An arginine on one strand of a betaproteobacterial PilZ domain-containing protein stood out at the target site, a long, charged side chain beside a patch of small and nonpolar residues. The binder was an antibody Fv, with its heavy chain (HC) and light chain (LC) each numbered sequentially. All structures and binding effects described here were predicted, and none was measured.

Target: MDRMTERRRDRRIPLGCKVGIRLEGQAAPVVGTCVELSVGGLTIHSSHVPRMDEVFEIAVLPPEPGGVYQPLHARVRVRRCDGLAQPGLYAMGVEIVEVIK

Starting Fv: VH: EVKLDETGGGLVQPGRPMKLSCVASGFSISDTGVNWVRQSPEKGLEWVAQITEELFLYETYYSDSVKGRFTISRDDSKSSVYLQMNNLRAEDMGIYYCTSEYKNDEYWGQGTLVTVSA VL: DVVMTQTPLSLPVSLGDQASISCRSSQSVVGKRGHILLHWYLQKPGQSPKLLIYKASDRASGVPDRFSGSGSGTDFTLKISRVEAEDLGVYFCSQSLHKPPTFGGGTKLEIK

Structure prediction before any mutation:
């Protein structure tokens, strides 16, 4: 039933995972933090000012080297944008469009 | 002074291996990707391989002409990047450069010559 | 692969002349966010290539303002308003939008 299947899909990536954000026209990736992961999406805090439907690549580093979590390299689309109380810090909810590696 | 220095080129017979090294000085390569680019009279400048930084998972990419034969690697503690070239062919002959970006500039080493001759 | 075609192959000039070099790409090198990922390099005799212009029109550090880049889409131009002896060498364009990144065949700027 839905509850059993969704329990397996409701697992969260540990808070505070480092995220690299590769933006068009920038050589160096922006460093961000993945604060939440759910089925098909991530919430990321960074200095990047997000735009709705913006598409780019991210890399999520596991919190523990050699642990049970695998790194994620994906193409994502912005689905939510928000400012945070700290000036220059933004939150974005992104949907995974494609897993690259 | 910011620079990249390639070493390891020379004369090699077809089918034999060779390993190139690229050493960065005056900046940290740990925050940046590194590329190998080669230059030959027949094909001009050609991108060969890339290794990304730790933040992007040390991922490696290769041109189709070298895929399966060449391996790019890095050792950030030595500020170094390597290109292991196996089963060398005549078309691999050329000057090999490592390149990286630092503070909105792009740096190229002086190059190391790879000659493939029977 | 995106083909980068440069013209002319050789450009003889006198010192003080204006020079113009063309680069055409087989596909647009303008990204979805409007960034133009077209770059120019100068390779002086006996040296490695050095970045001159990036993103079609932005001068790299230390590049004199007599160098200017322009263009969009698939057609790009590098201009040198007054050629000096230190400008002699081979100019390459490149694109970094499409994988693999690719280079033009070069334009040799030389004294008449």
């Amino acid at each position: 039933m839905d509850r059993m299947t969704e329990r397996r899909r409701d697992r969260r990536i540990p808070l505070g995972c480092k995220v690299g954000i590769r933006l068009e026209g920038q050589a160096a990736p922006v460093v961000g933090t993945c604060v939440e992961l759910s089925v098909g999406g991530l919430t990321i805090h960074s200095s990047h000012v997000p735009r709705m439907d913006e598409v780019f690549e991210i890399a999520v580093l596991p919190p523990e080297p050699g642990g049970v979590y695998q790194p994620l390299h994906a193409r994502v689309r912005v689905r939510r944008c928000d400012g945070l109380a700290q000036p220059g810090l933004y939150a974005m909810g992104v949907e995974i469009v494609e897993v690259i590696k | 002074e910011v620079k990249l220095d390639e070493t390891g080129g020379g004369l090699v017979q077809p089918g034999r291996p060779m390993k190139l090294s690229c050493v960065a000085s005056g900046f940290s390569i740990s925050d940046t990707g590194v590329n190998w680019v080669r230059q030959s009279p027949e094909k001009g400048l050609e991108w060969v391989a890339q290794i990304t930084e730790e933040l992007f998972l040390y991922e490696t990419y290769y041109s189709d002409s070298v895929k399966g034969r060449f391996t790019i690697s890095r050792d950030d503690s030595k500020s170094s990047v390597y290109l292991q070239m196996n089963n060398l062919r005549a078309e691999d002959m050329g000057i090999y450069y490592c390149t990286s970006e630092y503070k909105n500039d792009e740096y190229w080493g002086q190059g190391t010559l790879v000659t493939v001759s029977a | 692969d995106v083909v980068m075609t440069q013209t002319p192959l050789s450009l003889p000039v006198s010192l003080g002349d204006q020079a113009s070099i063309s680069c055409r790409s087989s596909q647009s090198v303008v990204g979805k966010r409007g960034h133009i990922l077209l770059h120019w390099y100068l390779q002086k005799p006996g040296q490695s290539p050095k970045l001159l212009i990036y993103k079609a029109s932005d001068r790299a550090s230390g590049v004199p303002d007599r160098f200017s880049g322009s263009g969009s889409g698939t057609d790009f131009t590098l201009k040198i308003s007054r050629v000096e002896a230190e400008d002699l060498g081979v100019y390459f364009c490149s694109q970094s939008l499409h994988k693999p990144p690719t280079f033009g065949g070069g334009t040799k700027l030389e004294i008449k």

That arginine, target R22, formed a salt bridge with HC E53 in CDR-H2. HC L55, F56 and L57 lay across the neighbouring strands, while CDR-L1 and CDR-L2 met the target loop carrying E24 and G25. Each design was compared with the parent sequence, the best one up to that point. Residues without an HC or LC label belong to the target.

## Design 1

With HC S30->G, HC L55->I and HC E101->V, the Fv was a much poorer predicted binder. HC L55 had rested on K18, G20 and P29, and HC E101 on A27, whereas HC S30 had no steady contact. The new complex could not be placed reliably, leaving the cause open.

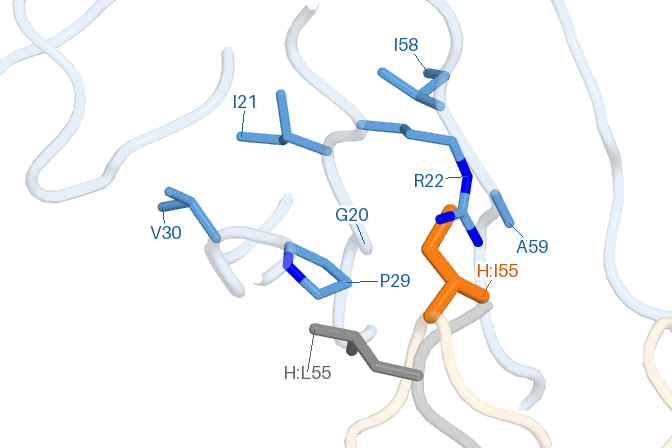
HC L55->I near target G20, R22 and P29, with the old side chain in gray, the new one in orange and target residues in blue. The close-ups each come from a single predicted structure, whose polar contacts are dashed; the discussion ignores those that don't recur across predictions.

## Design 2

HC L55->I and HC F56->M improved the modelled interface. The isoleucine kept the leucine's contacts and added V19, V31 and L61. The methionine stayed on G20, R22, P29 and A59 but gave up the ring's contacts with I21, I58 and H73. Elsewhere, LC L97 reached E24, LC H35 let go of it, and HC E59 stopped packing against K101.

A flexible methionine may have let its branched neighbour settle onto more nonpolar surface, though neither mutation was tested alone. This became the parent sequence.

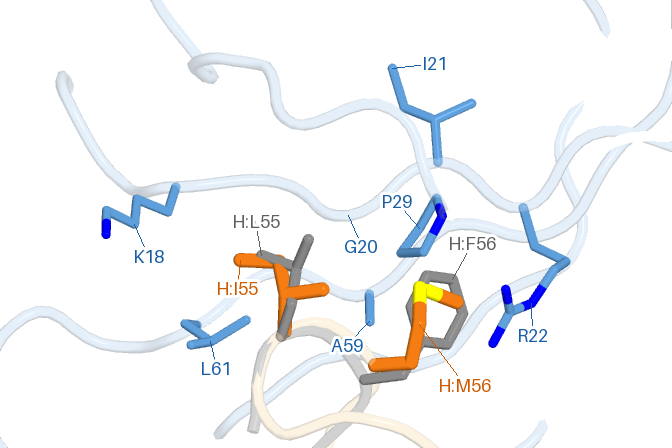
HC F56->M and HC L55->I with target K18, G20, R22, P29, A59 and L61.

## Design 3

The combination of HC L57->Y, HC E101->R and LC G34->S badly underperformed in silico, with no dependable binding geometry. HC L57 had covered A59, L61, P71 and H73, where tyrosine may have been too bulky. HC E101 had touched A27, and LC G34 had only grazed E24.

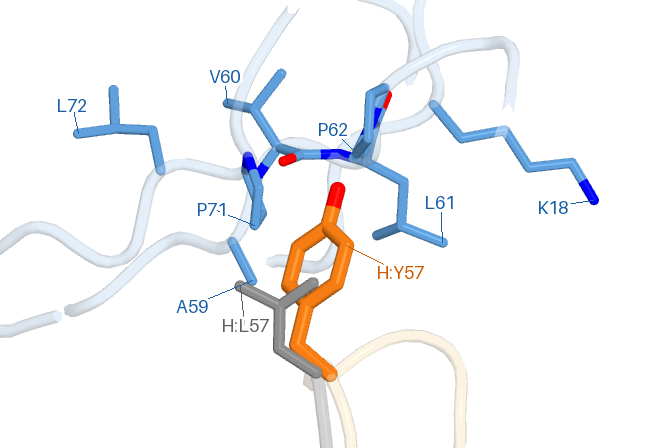
HC L57->Y, overlaid on the parent's pose, near target A59, L61 and P71.

## Design 4

HC E54->F and LC G34->K made the modelled interaction far weaker. The original residues had merely brushed L61 and E24, respectively, and the new contacts were uncertain. Lysine might seem suited to the acidic E24, but replacing a glycine can disturb a loop's shape.

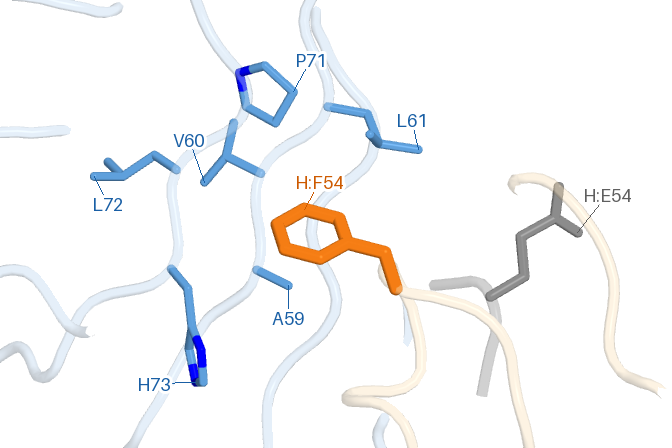
HC E54->F near target A59, L61 and P71.

## Design 5

After HC E53->R, HC E54->R and HC E101->A, the modelled interface deteriorated sharply, and no credible pose emerged. HC E53 had paired with R22 and packed against P29, so arginine there would exchange attraction for repulsion. That seemed the likeliest cause, since the other replaced residues had only touched L61 and A27.

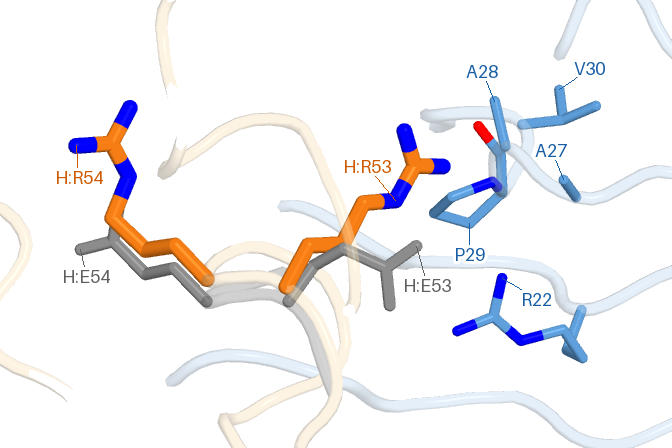
HC E53->R and HC E54->R, superposed on the parent's pose, near target R22 and P29.

## Design 6

A design carrying HC G33->A, HC E101->V and LC D58->N outperformed the parent sequence in silico. The CDR-H3 valine packed on A27 as the glutamate had, and the other positions had no steady target contact before or after. The contacts therefore did not explain the gain, although a nonpolar side chain plausibly suited alanine better.

All three mutations were carried into the new parent sequence. It shared HC I55 and HC V101 with design 1, which turned suspicion for that earlier loss toward HC S30->G or the particular combination.

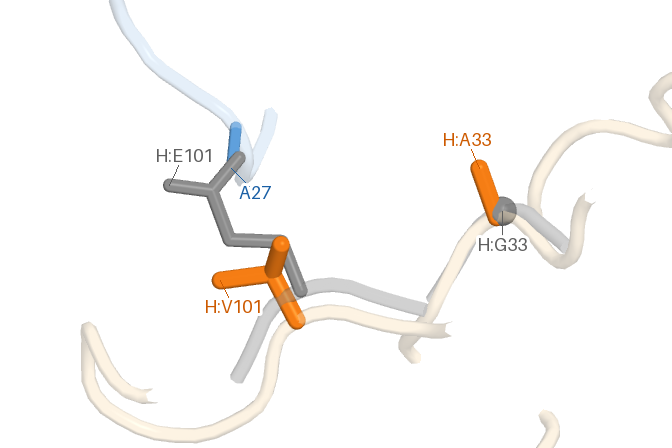
HC E101->V and HC G33->A, shown with target A27.

## Design 7

HC L57->H together with LC G31->A gave a far poorer predicted binder, whose position on the target was unresolved. Histidine put a polar ring where leucine had met the largely nonpolar patch around A59, L61 and P71. LC G31 had scarcely reached E24, but alanine could have strained CDR-L1.

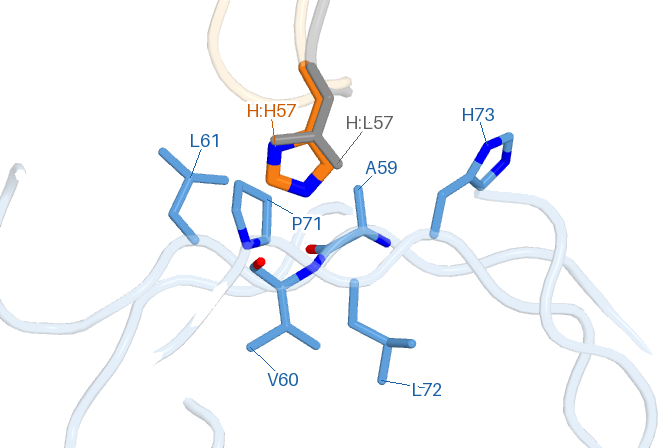
HC L57->H, laid onto the parent's pose, near target L61, P71 and H73.

## Design 8

The modelled interaction became much weaker with HC T52->V and LC R33->K. HC T52 had only skimmed R22. In the parent sequence, LC R33 packed and hydrogen bonded with E24 and formed a salt bridge with target E54. Lysine kept the charge but perhaps lacked arginine's reach and spread of hydrogen-bond donors. No trustworthy pose was available to check this.

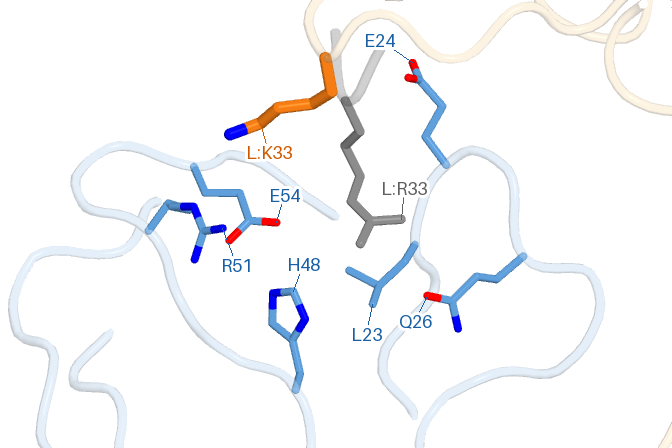
LC R33->K, overlaid on the parent's pose, near target E24, R51 and E54.

## Design 9

HC M56->I and LC L37->R underperformed heavily in silico and left the docking uncertain. Methionine had stretched across G20, R22, P29 and A59, which a shorter, branched isoleucine might not manage. Arginine meanwhile introduced bulk and charge where LC L37 had rested on G25.

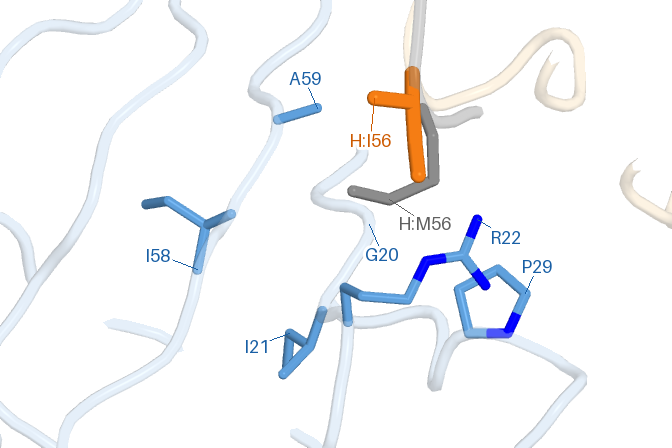
HC M56->I, placed on the parent's pose, near target G20, R22, P29 and A59.

## Design 10

Combining HC I55->R, HC L57->H and LC R33->H caused the modelled interface to deteriorate greatly, with no reliable arrangement of the chains. HC I55 had packed on K18, V19, P29, V31 and L61, a mostly nonpolar surface whose lysine would be expected to repel arginine. The histidines also replaced the leucine on P71 and the arginine paired with target E54, so blame could not be assigned.

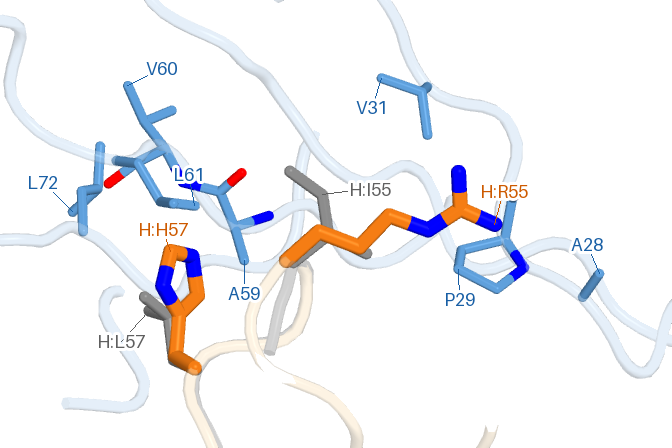
HC I55->R and HC L57->H, superposed on the parent's pose, near target P29, V31, A59 and L61.

## Design 11

HC I29->F, HC M56->F and LC K32->Y produced a much poorer predicted binder. The restored ring at HC 56 added I21 and I58 to the methionine's contacts. LC Y32 kept the backbone hydrogen bond to E24 and reached target V55, while HC 29 stayed out of steady contact.

HC I55 gained G20 and LC H35 gained E24, but HC L57 lost H73, and LC L37 and LC K55 stopped packing on G25. The added contacts may have come at the cost of a shifted fit.

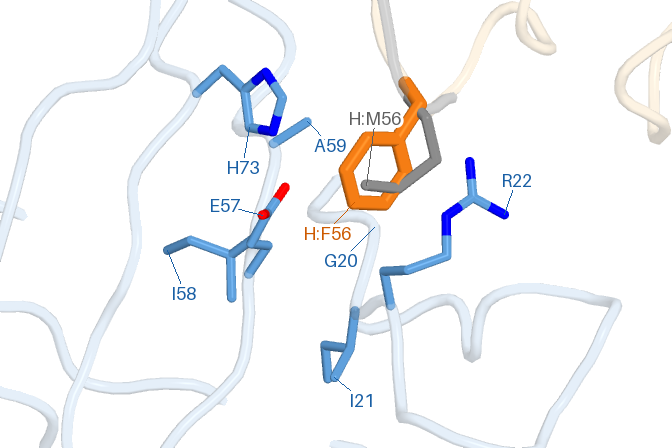
HC M56->F near target G20, I21, R22, I58 and A59.

## Design 12

With HC I55->R and HC M56->W, the modelled interaction was far weaker and no pose was convincing. The original pair had covered the strand surface around V19, R22 and P29. Arginine again brought positive charge toward K18, and tryptophan may have been too large to lie over G20 and A59.

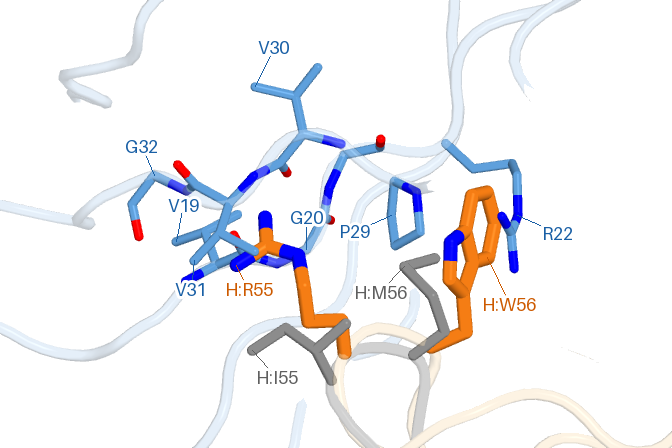
HC I55->R and HC M56->W, laid onto the parent's pose, near target V19, G20, R22 and P29.

## Design 13

HC L57->W, LC K32->Y and LC R33->T strongly underperformed in silico, and the new contacts could not be established. Tryptophan might have crowded the leucine's place by L61 and P71, while threonine could not reproduce the salt bridge to target E54. Tyrosine at LC 32 had preserved that position's backbone bond to E24 in design 11.

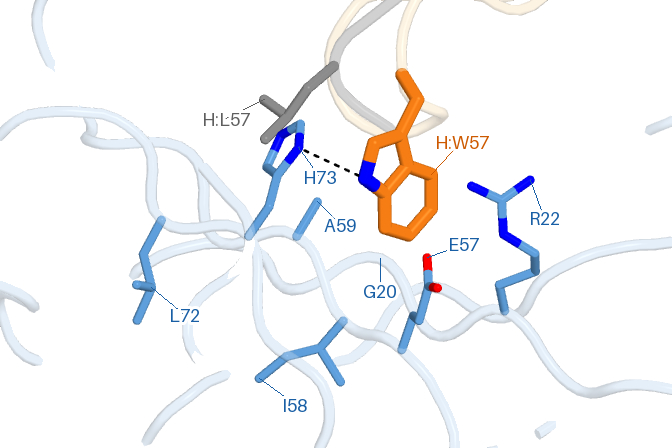
HC L57->W near target A59, L72 and H73.

## Design 14

The modelled interface deteriorated severely with HC I55->L, HC M56->W and LC H35->F, and the Fv found no well-defined position. Leucine had been accommodated at HC 55 in the starting design. Suspicion thus fell more on tryptophan replacing the methionine beside R22, or on phenylalanine replacing the histidine against G25.

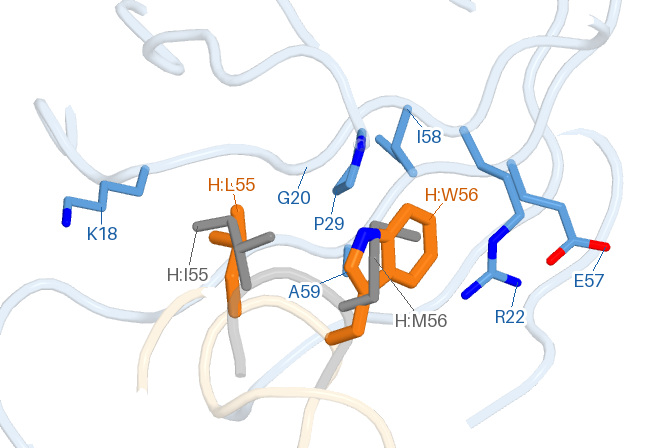
HC M56->W and HC I55->L near target K18, G20, R22 and P29.

## Design 15

HC E54->P and HC V101->I yielded a poorer predicted binder. Isoleucine packed on A27 just as valine had. Proline lost the glutamate's faint contact with L61, and the adjacent HC I55 lost V19, suggesting that a stiffer backbone had nudged CDR-H2 out of place.

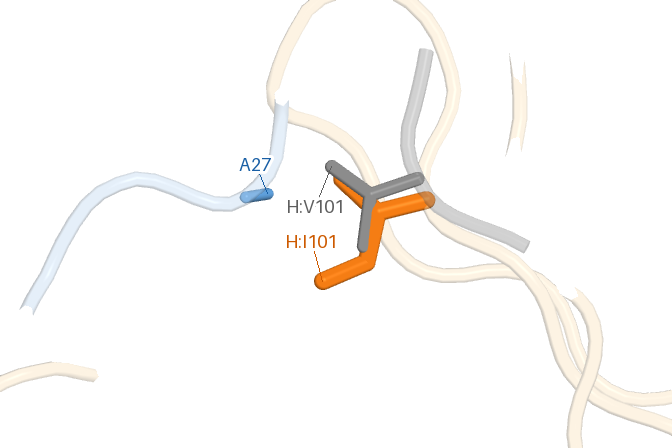
HC V101->I beside target A27.

## Design 16

HC L57->I, HC E59->P and LC R33->Y left the modelled interaction much weaker. Isoleucine held A59, L61 and P71 but lost H73. Proline still touched H73 but lacked the glutamate's hydrogen bond to it and its salt bridge with K101. Tyrosine retained the backbone bond to E24, packed on E24, R51 and target E54, and hydrogen bonded to the backbone of target V55, but the salt bridge was gone.

HC M56 gained I58 and LC H35 gained hydrogen bonds to E24, while LC L37 left G25 and LC L97 left E24. The new contacts apparently did not make up for the lost charge pairs.

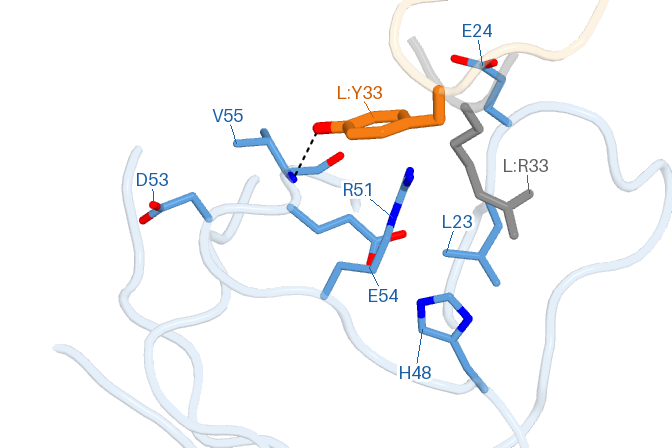
LC R33->Y near target E24, R51, E54 and V55.

## Design 17

An Fv with HC L57->E, LC G31->L and LC L97->R was a far poorer predicted binder, without a settled pose. Glutamate placed a charge where leucine had met A59, L61 and P71, probably at a desolvation cost. LC L97 had packed on E24 and LC G31 had grazed it; any benefit from an arginine near that acid went unseen.

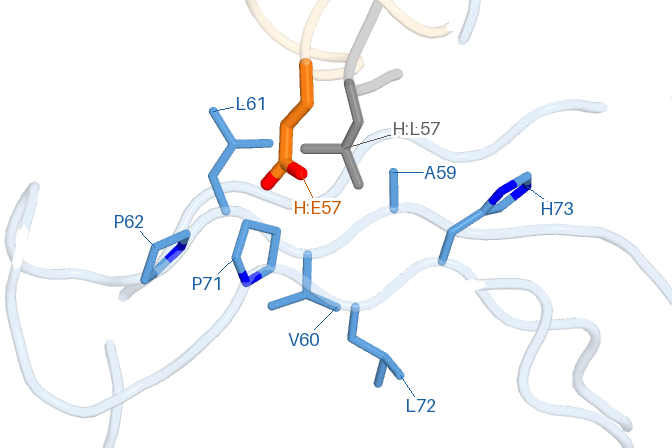
HC L57->E, overlaid on the parent's pose, near target A59, L61 and P71.

## Design 18

HC E54->R, HC L57->A and LC R33->K underperformed by a wide margin in silico, and the complex remained ill defined. Alanine was probably too small to cover the leucine's patch, and lysine again replaced the arginine bridging E24 and target E54. The mutation at HC 54 reversed a charge that had lain at the edge of L61.

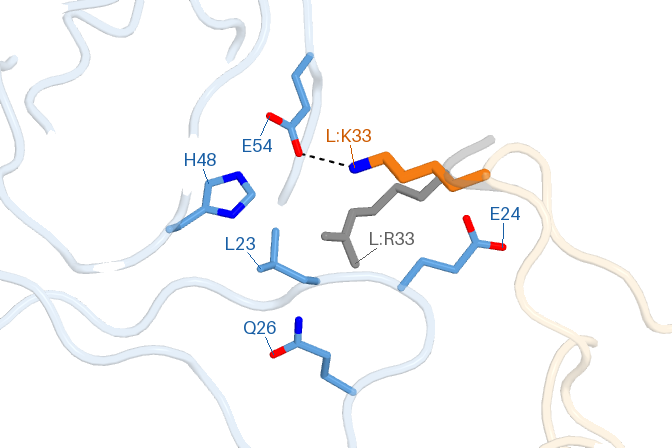
LC R33->K near target E24, H48 and E54.

## The best design

Design 6 was the best overall, carrying HC G33->A, HC L55->I, HC F56->M, HC E101->V and LC D58->N. It was a far better predicted binder than the starting Fv, and its interface was modelled with moderate confidence.

Final Fv: VH: EVKLDETGGGLVQPGRPMKLSCVASGFSISDTAVNWVRQSPEKGLEWVAQITEEIMLYETYYSDSVKGRFTISRDDSKSSVYLQMNNLRAEDMGIYYCTSVYKNDEYWGQGTLVTVSA VL: DVVMTQTPLSLPVSLGDQASISCRSSQSVVGKRGHILLHWYLQKPGQSPKLLIYKASNRASGVPDRFSGSGSGTDFTLKISRVEAEDLGVYFCSQSLHKPPTFGGGTKLEIK

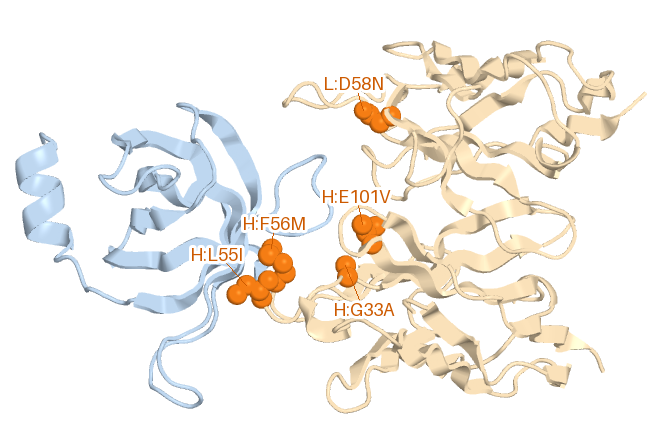
The whole final complex, with the target in pale blue, the binder in pale orange and the side chains that differ from the start as orange spheres.

## What the predictions favored

The predictions favored medium-sized nonpolar side chains across the target's strands: isoleucine at HC 55 against V19, P29, V31 and L61, methionine at HC 56 over G20 and A59, and leucine at HC 57 against L61, P71 and H73. Acids flanked this core, with HC E53 paired to R22 and HC E59 to H73 and K101. At HC 101, the favored design placed a small nonpolar valine against A27.

On the light chain, the predictions favored arginine at LC 33, linking E24 and target E54. The backbone of LC K32 and the side chain of LC L97 also held E24, while LC H35, LC L37 and LC K55 met G25.

Disfavored designs included those with charge or large rings at HC 55 to 57, positive charge facing R22, proline in CDR-H2, or substitutions for the CDR-L1 glycines. Every design that replaced HC L57 or LC R33 was a much poorer predicted binder, even with a conservative mutation. Because mutations always came in groups, these preferences remained inferences about individual positions.